Interviewer: The target is a bacterial THAP4-like heme-binding beta-barrel domain-containing protein: MSQHLFIFSPGAWLGEGSIELNMSDEELGFFTKWTVSPPDSEGHIECLQEIQMKGLSETMHNRLVVSGQTPGGFTVQLENEPLGRVVGKGLISDKVIAWEFRIKELGFEGFEFYEKQEDGTYLMRAEFVTSDQFRTLIRGKVWQKAPTTTT

The starting design is a 66-residue minibinder: MSRIRVLERREYIDGWGFRYLLTIYDEDGETRELLRPIDDEDLRALTRDEFFNNTPEEAEALLRRR

The two are predicted to dock like this:
């Protein structure tokens, strides 16, 4: 627990990387921002992830709720417009935060994997598999947003 | 200008909520495929296409947008 900030501590994180599609040679760039709220009275942590793919005007809004934290794991709930609400399992180790979703009814499964670096940033990767074996592979990094100074 | 006829479209989503459109089309007698991300503007254009049947120019624009 004390080994990680990111989704377990209030704050903001920025990130960038690329998305590869198994049905295309094109690599798609993205920017992302995480806003992590203080734990509520039950210890639940709400995280808002905003994601912008380069070349699209839309921003995706993913709401994660972290609950049931133990030294080795947690429960995660993801909510976004196309998927609705899904529940998954989280894993915590010295250098890794990861979580996965396996939804048989939707033919959907995926994971996100964040590896802490010496400088406190995280290298991340993710994979989502949906209908027709459509697969997205994501690689990137996230870093803590510096406090905004008075402008 | 190439002559394009759309044969099939399929839509996919990912866990982050992005939408992708696969278009299978004939261009001058060759079957081709293009997979790309789409936004709300693309969705409105596709709705217009299904309702009014795109012209060749509109079909090409949807395929080559980006």
């Amino acid at each position: 627990m004390s080994q990680h900030l990111f989704i377990f501590s209030p704050g903001a994180w920025l990130g960038e990387g690329s998305i590869e599609l198994n049905m295309s040679d094109e690599e798609l760039g993205f920017f992302t921002k995480w806003t992590v709220s203080p734990p509520d009275s039950e210890g639940h942590i709400e995280c808002l992830q905003e994601i912008q793919m380069k070349g699209l005007s839309e921003t995706m809004h993913n709401r994660l709720v972290v609950s049931g934290q133990t030294p080795g794991g947690f429960t995660v709930q993801l909510e976004n417009e196309p998927l609705g609400r899904v529940v998954g399992k989280g894993l915590i180790s010295d250098k890794v935060i990861a979580w996965e979703f396996r939804i048989k009814e939707l033919g959907f499964e995926g994971f996100e994997f964040y590896e802490k670096q010496e400088d406190g940033t995280y290298l991340m990767r993710a994979e989502f598999v949906t209908s027709d074996q459509f697969r997205t592979l994501i690689r990137g990094k996230v870093w803590q947003k510096a406090p905004t100074t008075t402008t | 200008m190439s002559r394009i006829r759309v044969l099939e479209r399929r839509e996919y989503i990912d866990g982050w909520g992005f939408r992708y459109l696969l278009t299978i089309y004939d261009e001058d007698g060759e079957t081709r495929e293009l997979l790309r991300p789409i936004d709300d503007e693309d969705l409105r254009a596709l709705t217009r296409d299904e309702f009014f049947n795109n012209t060749p120019e509109e079909a090409e624009a949807l395929l080559r947008r980006r």

Where do they meet?

Designer: Mostly along the target's strands. Binder Trp16 sits among target Phe30, Ile51 and Ile138, binder Phe18 meets target Ile51, Met53 and Met60, and binder Tyr12 and Leu35 cover target Met23 and Phe134. All structures and outcomes here are computed, not measured.

Interviewer: Tell me plainly whether D14W with D39H helps or harms binding.

Designer: It harms predicted binding. Binder Asp14 originally rests against target Thr136, and binder Asp39 against target Leu56 and Glu58. With bulky rings replacing both acids, the binder cannot be placed reliably, and neither mutation can be singled out.

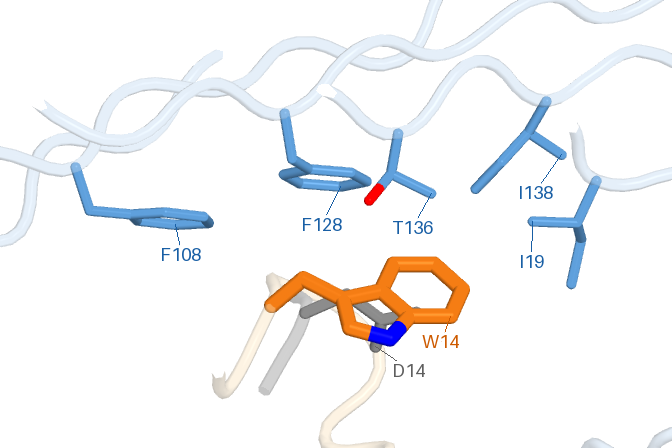
Binder D14W, with the old side chain gray and the new one orange, near target Phe128, Thr136 and Ile138 in blue. Each close-up shows one of several predicted models, with close polar atoms joined by dashes; a bond that most other predictions lack is treated as absent in the text.

Interviewer: Does R10M with R66E hurt binding?

Designer: Yes, predicted binding falls sharply. Binder Arg10, in the first strand, only grazes target Asp132, and the binder's terminal Arg66 has no lasting contact. The variant's placement is uncertain, and those sparse contacts don't explain the loss.

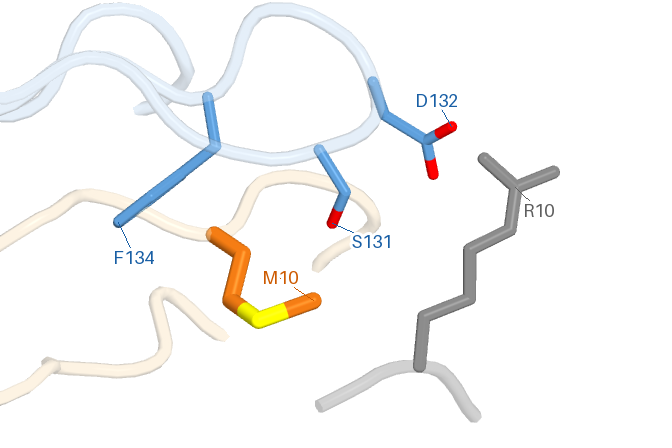
Binder R10M, overlaid on the earlier pose, near target Asp132 and Phe134.

Interviewer: Is F18V with R66V bad news?

Designer: Yes, very bad for modelled binding. No dependable pose emerges. In the binder's second strand, valine is probably too short to span target Ile51, Met53 and Met60 as phenylalanine does, though the terminal mutation may contribute.

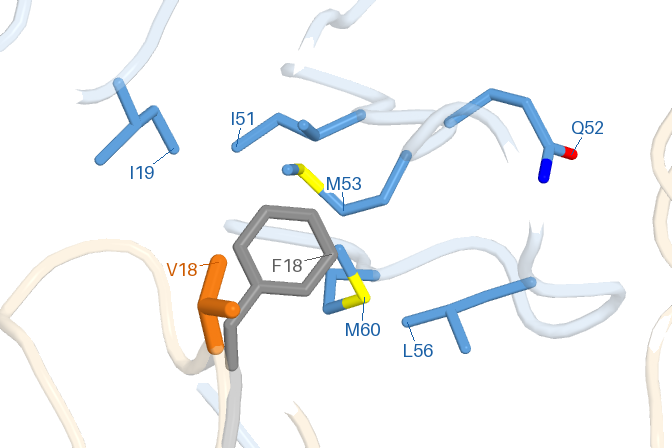
Binder F18V beside target Ile51, Met53 and Met60.

Interviewer: Does Y12E with L35D help or harm?

Designer: It greatly harms predicted binding, so the start remains the running best. Both original side chains cover target Met23 and Phe134. Burying acids against that oily patch would cost them their surrounding water, which may explain why no convincing complex forms.

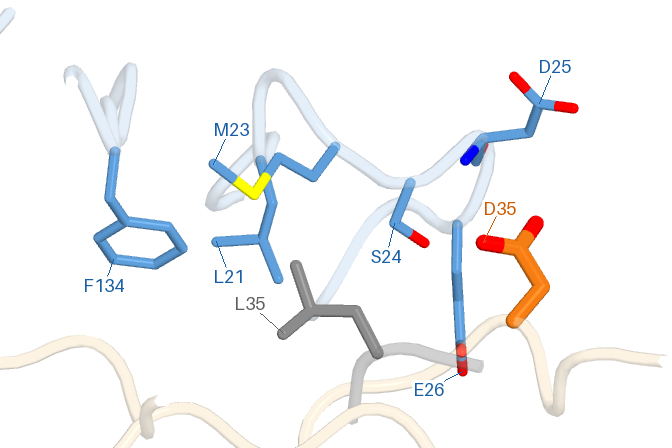
Binder L35D, overlaid on the earlier pose, near target Leu21, Met23 and Phe134.

Interviewer: Does Y12F with A45P hurt?

Designer: No, it helps predicted binding, and both mutations carry forward. Binder Phe12, lacking the hydroxyl, keeps target Met23 and Phe134 but leaves Asp132. Binder Pro45 reaches the target loop at Gly55 and Leu56, where alanine had no lasting contact. The backbone of binder Phe52 also gains a hydrogen bond to target Lys145. Either mutation could be responsible.

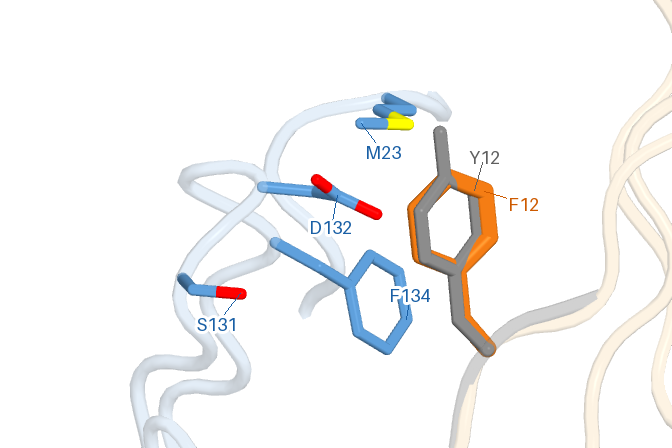
Binder Y12F beside target Met23, Asp132 and Phe134.

Interviewer: Are I13M, G17K, L35F and P37R together bad news?

Designer: Yes, predicted binding is far weaker, with no trustworthy pose. In the running best, binder Ile13 and Gly17 lie near target Pro82, while binder Leu35 and Pro37 cover a surface including target Leu21, Leu28 and Met53. Added bulk and charge may fit these nonpolar surroundings poorly.

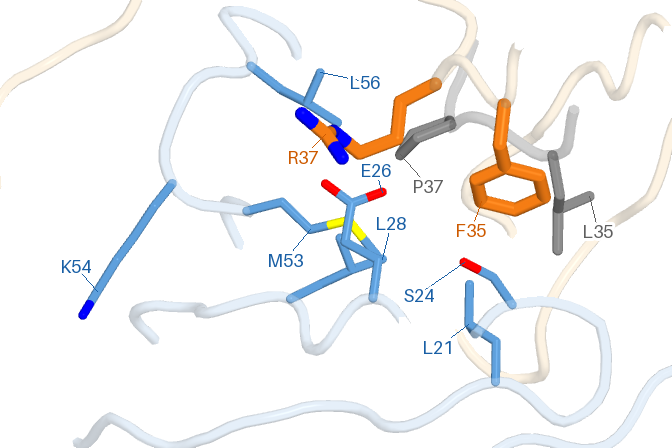
Binder P37R and L35F near target Leu21, Leu28, Met53 and Leu56.

Interviewer: Do P37V, L43N, R48N and F52V help or harm?

Designer: They harm modelled binding severely. In the binder's first helix, Asn48 loses arginine's salt bridge to target Glu16 and contact with Phe31, while binder Val52 loses target Leu14, Phe31, Trp143 and Lys145. Binder Val37 drops target Leu28, and binder Asn43 no longer brushes target Ser57. The helix seems to lose its hold, but no single cause is isolated.

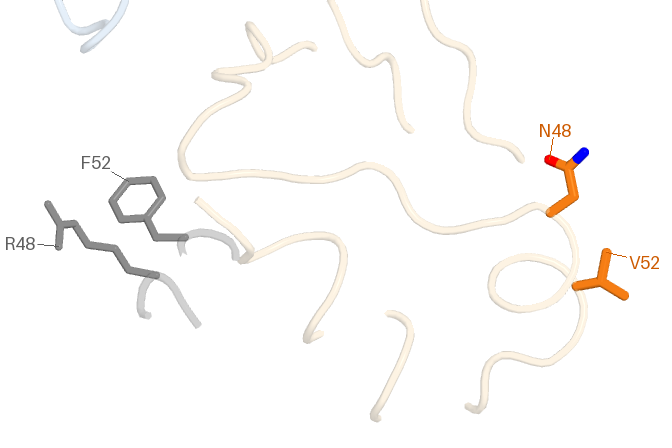
Binder F52V and R48N, with the old binder overlaid on the new pose and no target residue close enough to draw.

Interviewer: Do F18I, P37I, L43F and L46K hurt?

Designer: Yes, predicted binding weakens. Binder Ile18 keeps target Met60 but loses Ile51, Gln52 and Met53, and binder Lys46 only skims target Gln52, where leucine sat snugly. Binder Ile37 retains proline's partners, and binder Phe43 gains a backbone hydrogen bond to target Ser57. The lost packing plausibly outweighs the gains.

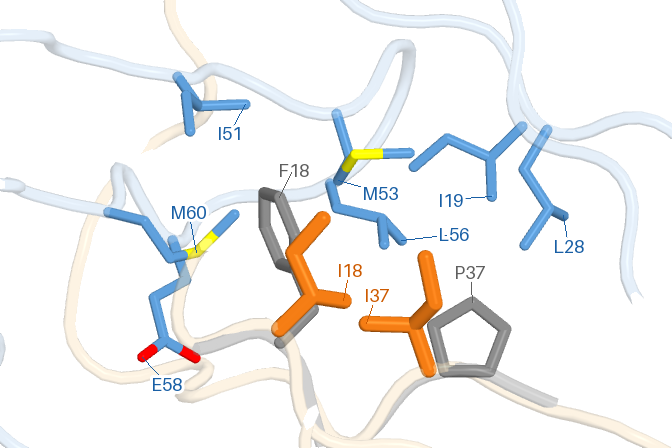
Binder F18I and P37I near target Leu28, Ile51, Met53 and Met60.

Interviewer: Is F18L with T47V bad news?

Designer: Yes, expected binding drops steeply, and the pose becomes uncertain. Binder Thr47 only brushes target Phe31, so suspicion falls on losing binder Phe18. Leucine is hydrophobic too, but may not replace a broad, flat ring against the target's methionines.

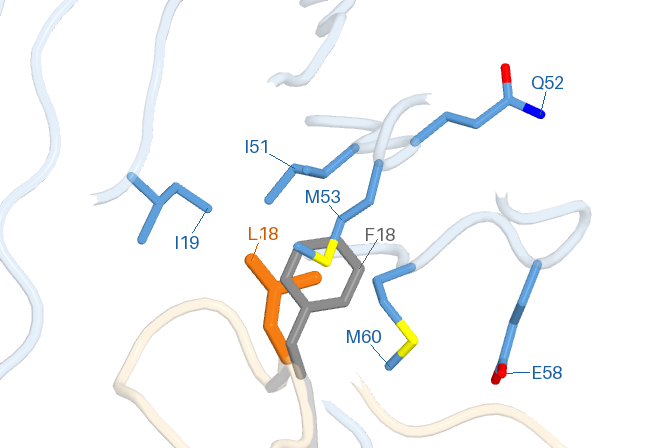
Binder F18L beside target Ile51, Gln52, Met53 and Met60.

Interviewer: Tell me whether W16H with F52D helps or harms.

Designer: It harms predicted binding badly, leaving no reliable placement. Binder Trp16 fills a hydrophobic pocket and hydrogen-bonds to target Glu112, so the smaller, more polar histidine may fill it poorly. Binder Asp52 also removes a ring from target Phe31 and Trp143, so the effects can't be separated.

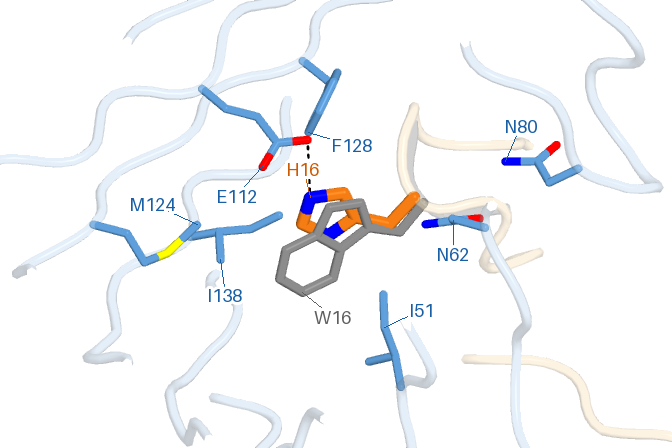
Binder W16H among target Ile51, Glu112, Phe128 and Ile138.

Interviewer: Do L35Y, R44P, N54E and L63M hurt?

Designer: Yes, modelled binding is much poorer. Beforehand, binder Arg44 and Leu63 lie by target Ser57, and the backbone of binder Asn54 bonds to target Lys33. Tyrosine might crowd the place of binder Leu35 beside target Leu21, and proline might distort its loop, but without a dependable pose these are guesses.

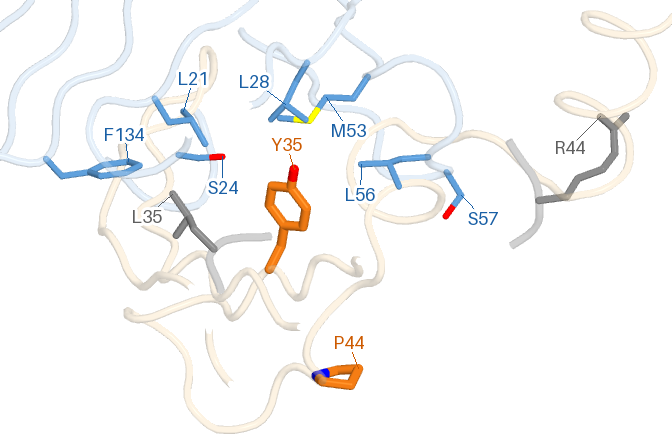
Binder L35Y and R44P, overlaid on the earlier pose, near target Leu21, Ser57 and Phe134.

Interviewer: Is G15P with F52W bad news?

Designer: Yes, predicted binding declines. Yet binder Pro15 presses against target Phe108 and Phe128, which glycine hardly reaches, and binder Trp52 keeps target Leu14, Phe31 and Trp143, trading a hydrogen bond to Lys145 for one to Thr32. The cost may lie elsewhere: binder Arg48 loses its salt bridge, and binder Asp14 leaves target Thr136.

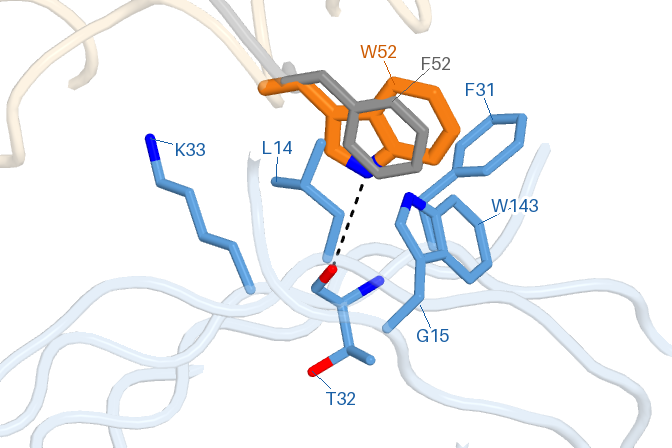
Binder F52W beside target Leu14, Phe31, Thr32 and Trp143.

Interviewer: Does F12L with E33Q help or harm?

Designer: It helps predicted binding and becomes the running best. Binder Leu12 holds target Met23 and Phe134 and adds Asp132, so a ring seems unnecessary there. Binder Gln33 hydrogen-bonds to the backbone of target Met23, where glutamate made no stable contact; an amide can donate a hydrogen bond, which a carboxylate cannot. Binder Gly15 also gains a backbone bond to target Thr136. Either mutation may drive the gain.

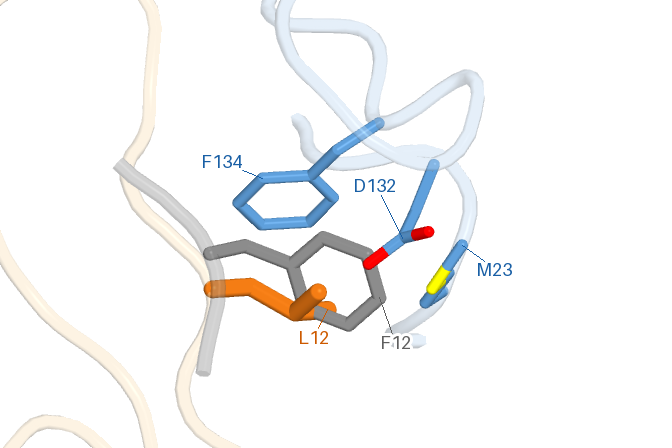
Binder F12L beside target Met23, Asp132 and Phe134.

Interviewer: Does L35I with D39N hurt?

Designer: No, predicted binding is essentially unchanged, and neither is kept. Binder Ile35 meets the same partners as leucine. Binder Asn39 removes a like charge near target Glu58 but loses a hydrogen bond to that residue's backbone, perhaps an even trade.

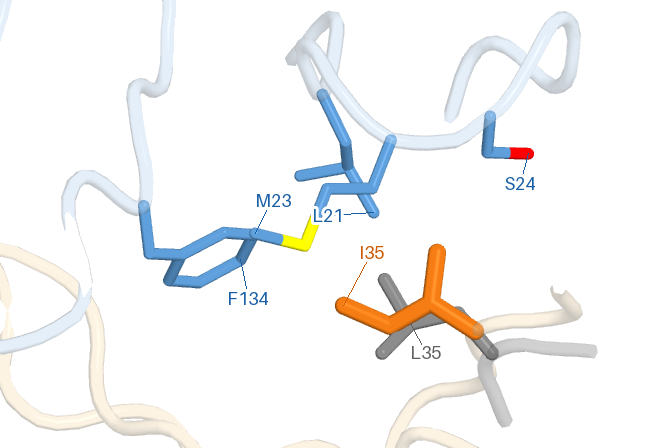
Binder L35I beside target Leu21, Met23, Ser24 and Phe134.

Interviewer: Is W16E with F52W bad news?

Designer: Yes, computed binding is far worse, with no credible pose. Binder Trp16 lies against target Ile19, Phe30, Ile51 and Ile138. Glutamate would bury a charge there, near the target's acidic Glu112, which seems costly, though the larger ring at binder position 52 may contribute.

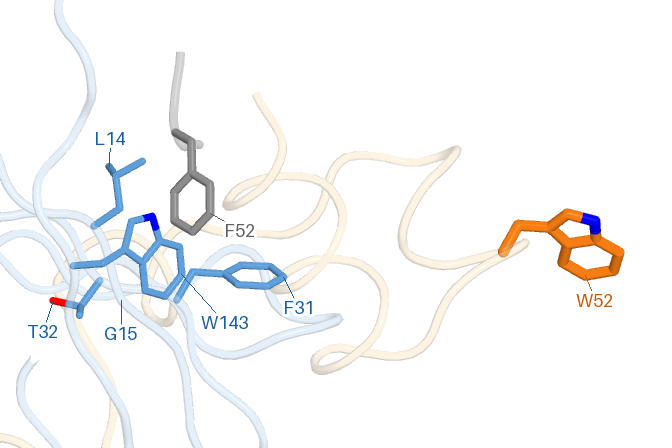
Binder F52W, overlaid on the earlier pose, near target Leu14, Phe31 and Trp143.

Interviewer: Do W16F, D39E, F52E and L63A help or harm?

Designer: They help predicted binding, and all are kept. Binder Phe16 retains tryptophan's hydrophobic partners, losing the bond to target Glu112 but adding a backbone bond to Asn62. Binder Glu39 still holds target Ser57 without sitting close to Glu58, which now bonds to the backbone of binder Asp40. Binder Glu52 keeps target Leu14 and Lys145 but gives up Phe31 and Trp143, and binder Ala63 leaves target Ser57. Pocket fit or reduced repulsion could explain the gain.

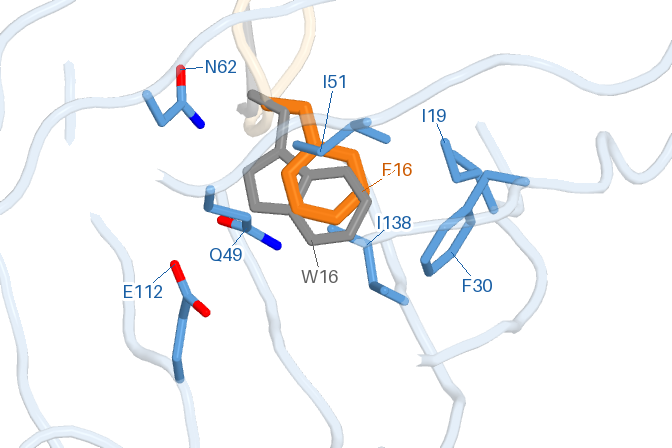
Binder W16F among target Ile19, Phe30, Ile51 and Ile138.

Interviewer: Which design is best overall?

Designer: That one, predicted to bind far better than the start, with a confidently modelled interface. It carries Y12L, W16F, E33Q, D39E, A45P, F52E and L63A: MSRIRVLERRELIDGFGFRYLLTIYDEDGETRQLLRPIEDEDLRPLTRDEFENNTPEEAEALARRR

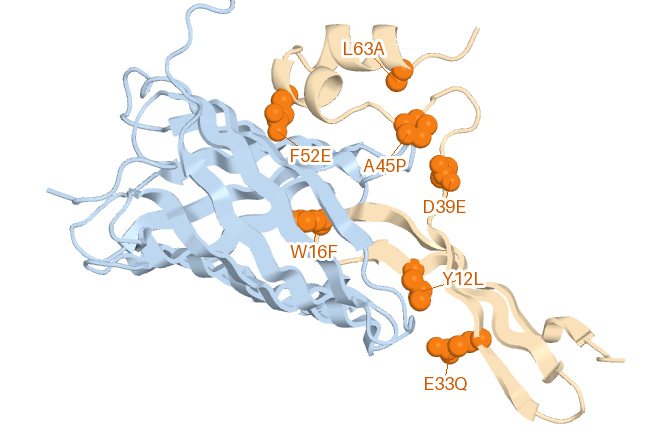
The whole final complex, with the target pale blue, the binder pale orange and side chains that differ from the start as orange spheres.

Interviewer: What does this target want from a binder?

Designer: The predictions favor a hydrophobic center: aromatic rings at binder positions 16 and 18 around target Ile51, with leucine at binder position 12 and leucine or isoleucine at 35 over target Met23 and Phe134. Around it, they favor binder Gln33 and Glu39 for hydrogen bonds, Pro45 against the target loop, and binder Arg48 paired with target Glu16. Binder position 52 needs no ring in the best design, which keeps its backbone bond to target Lys145.

Because the mutations come in groups, each preference is an inference. The predictions disfavor charges on the hydrophobic patches, branched aliphatic replacements for binder Phe18, and aromatic bulk at binder position 35.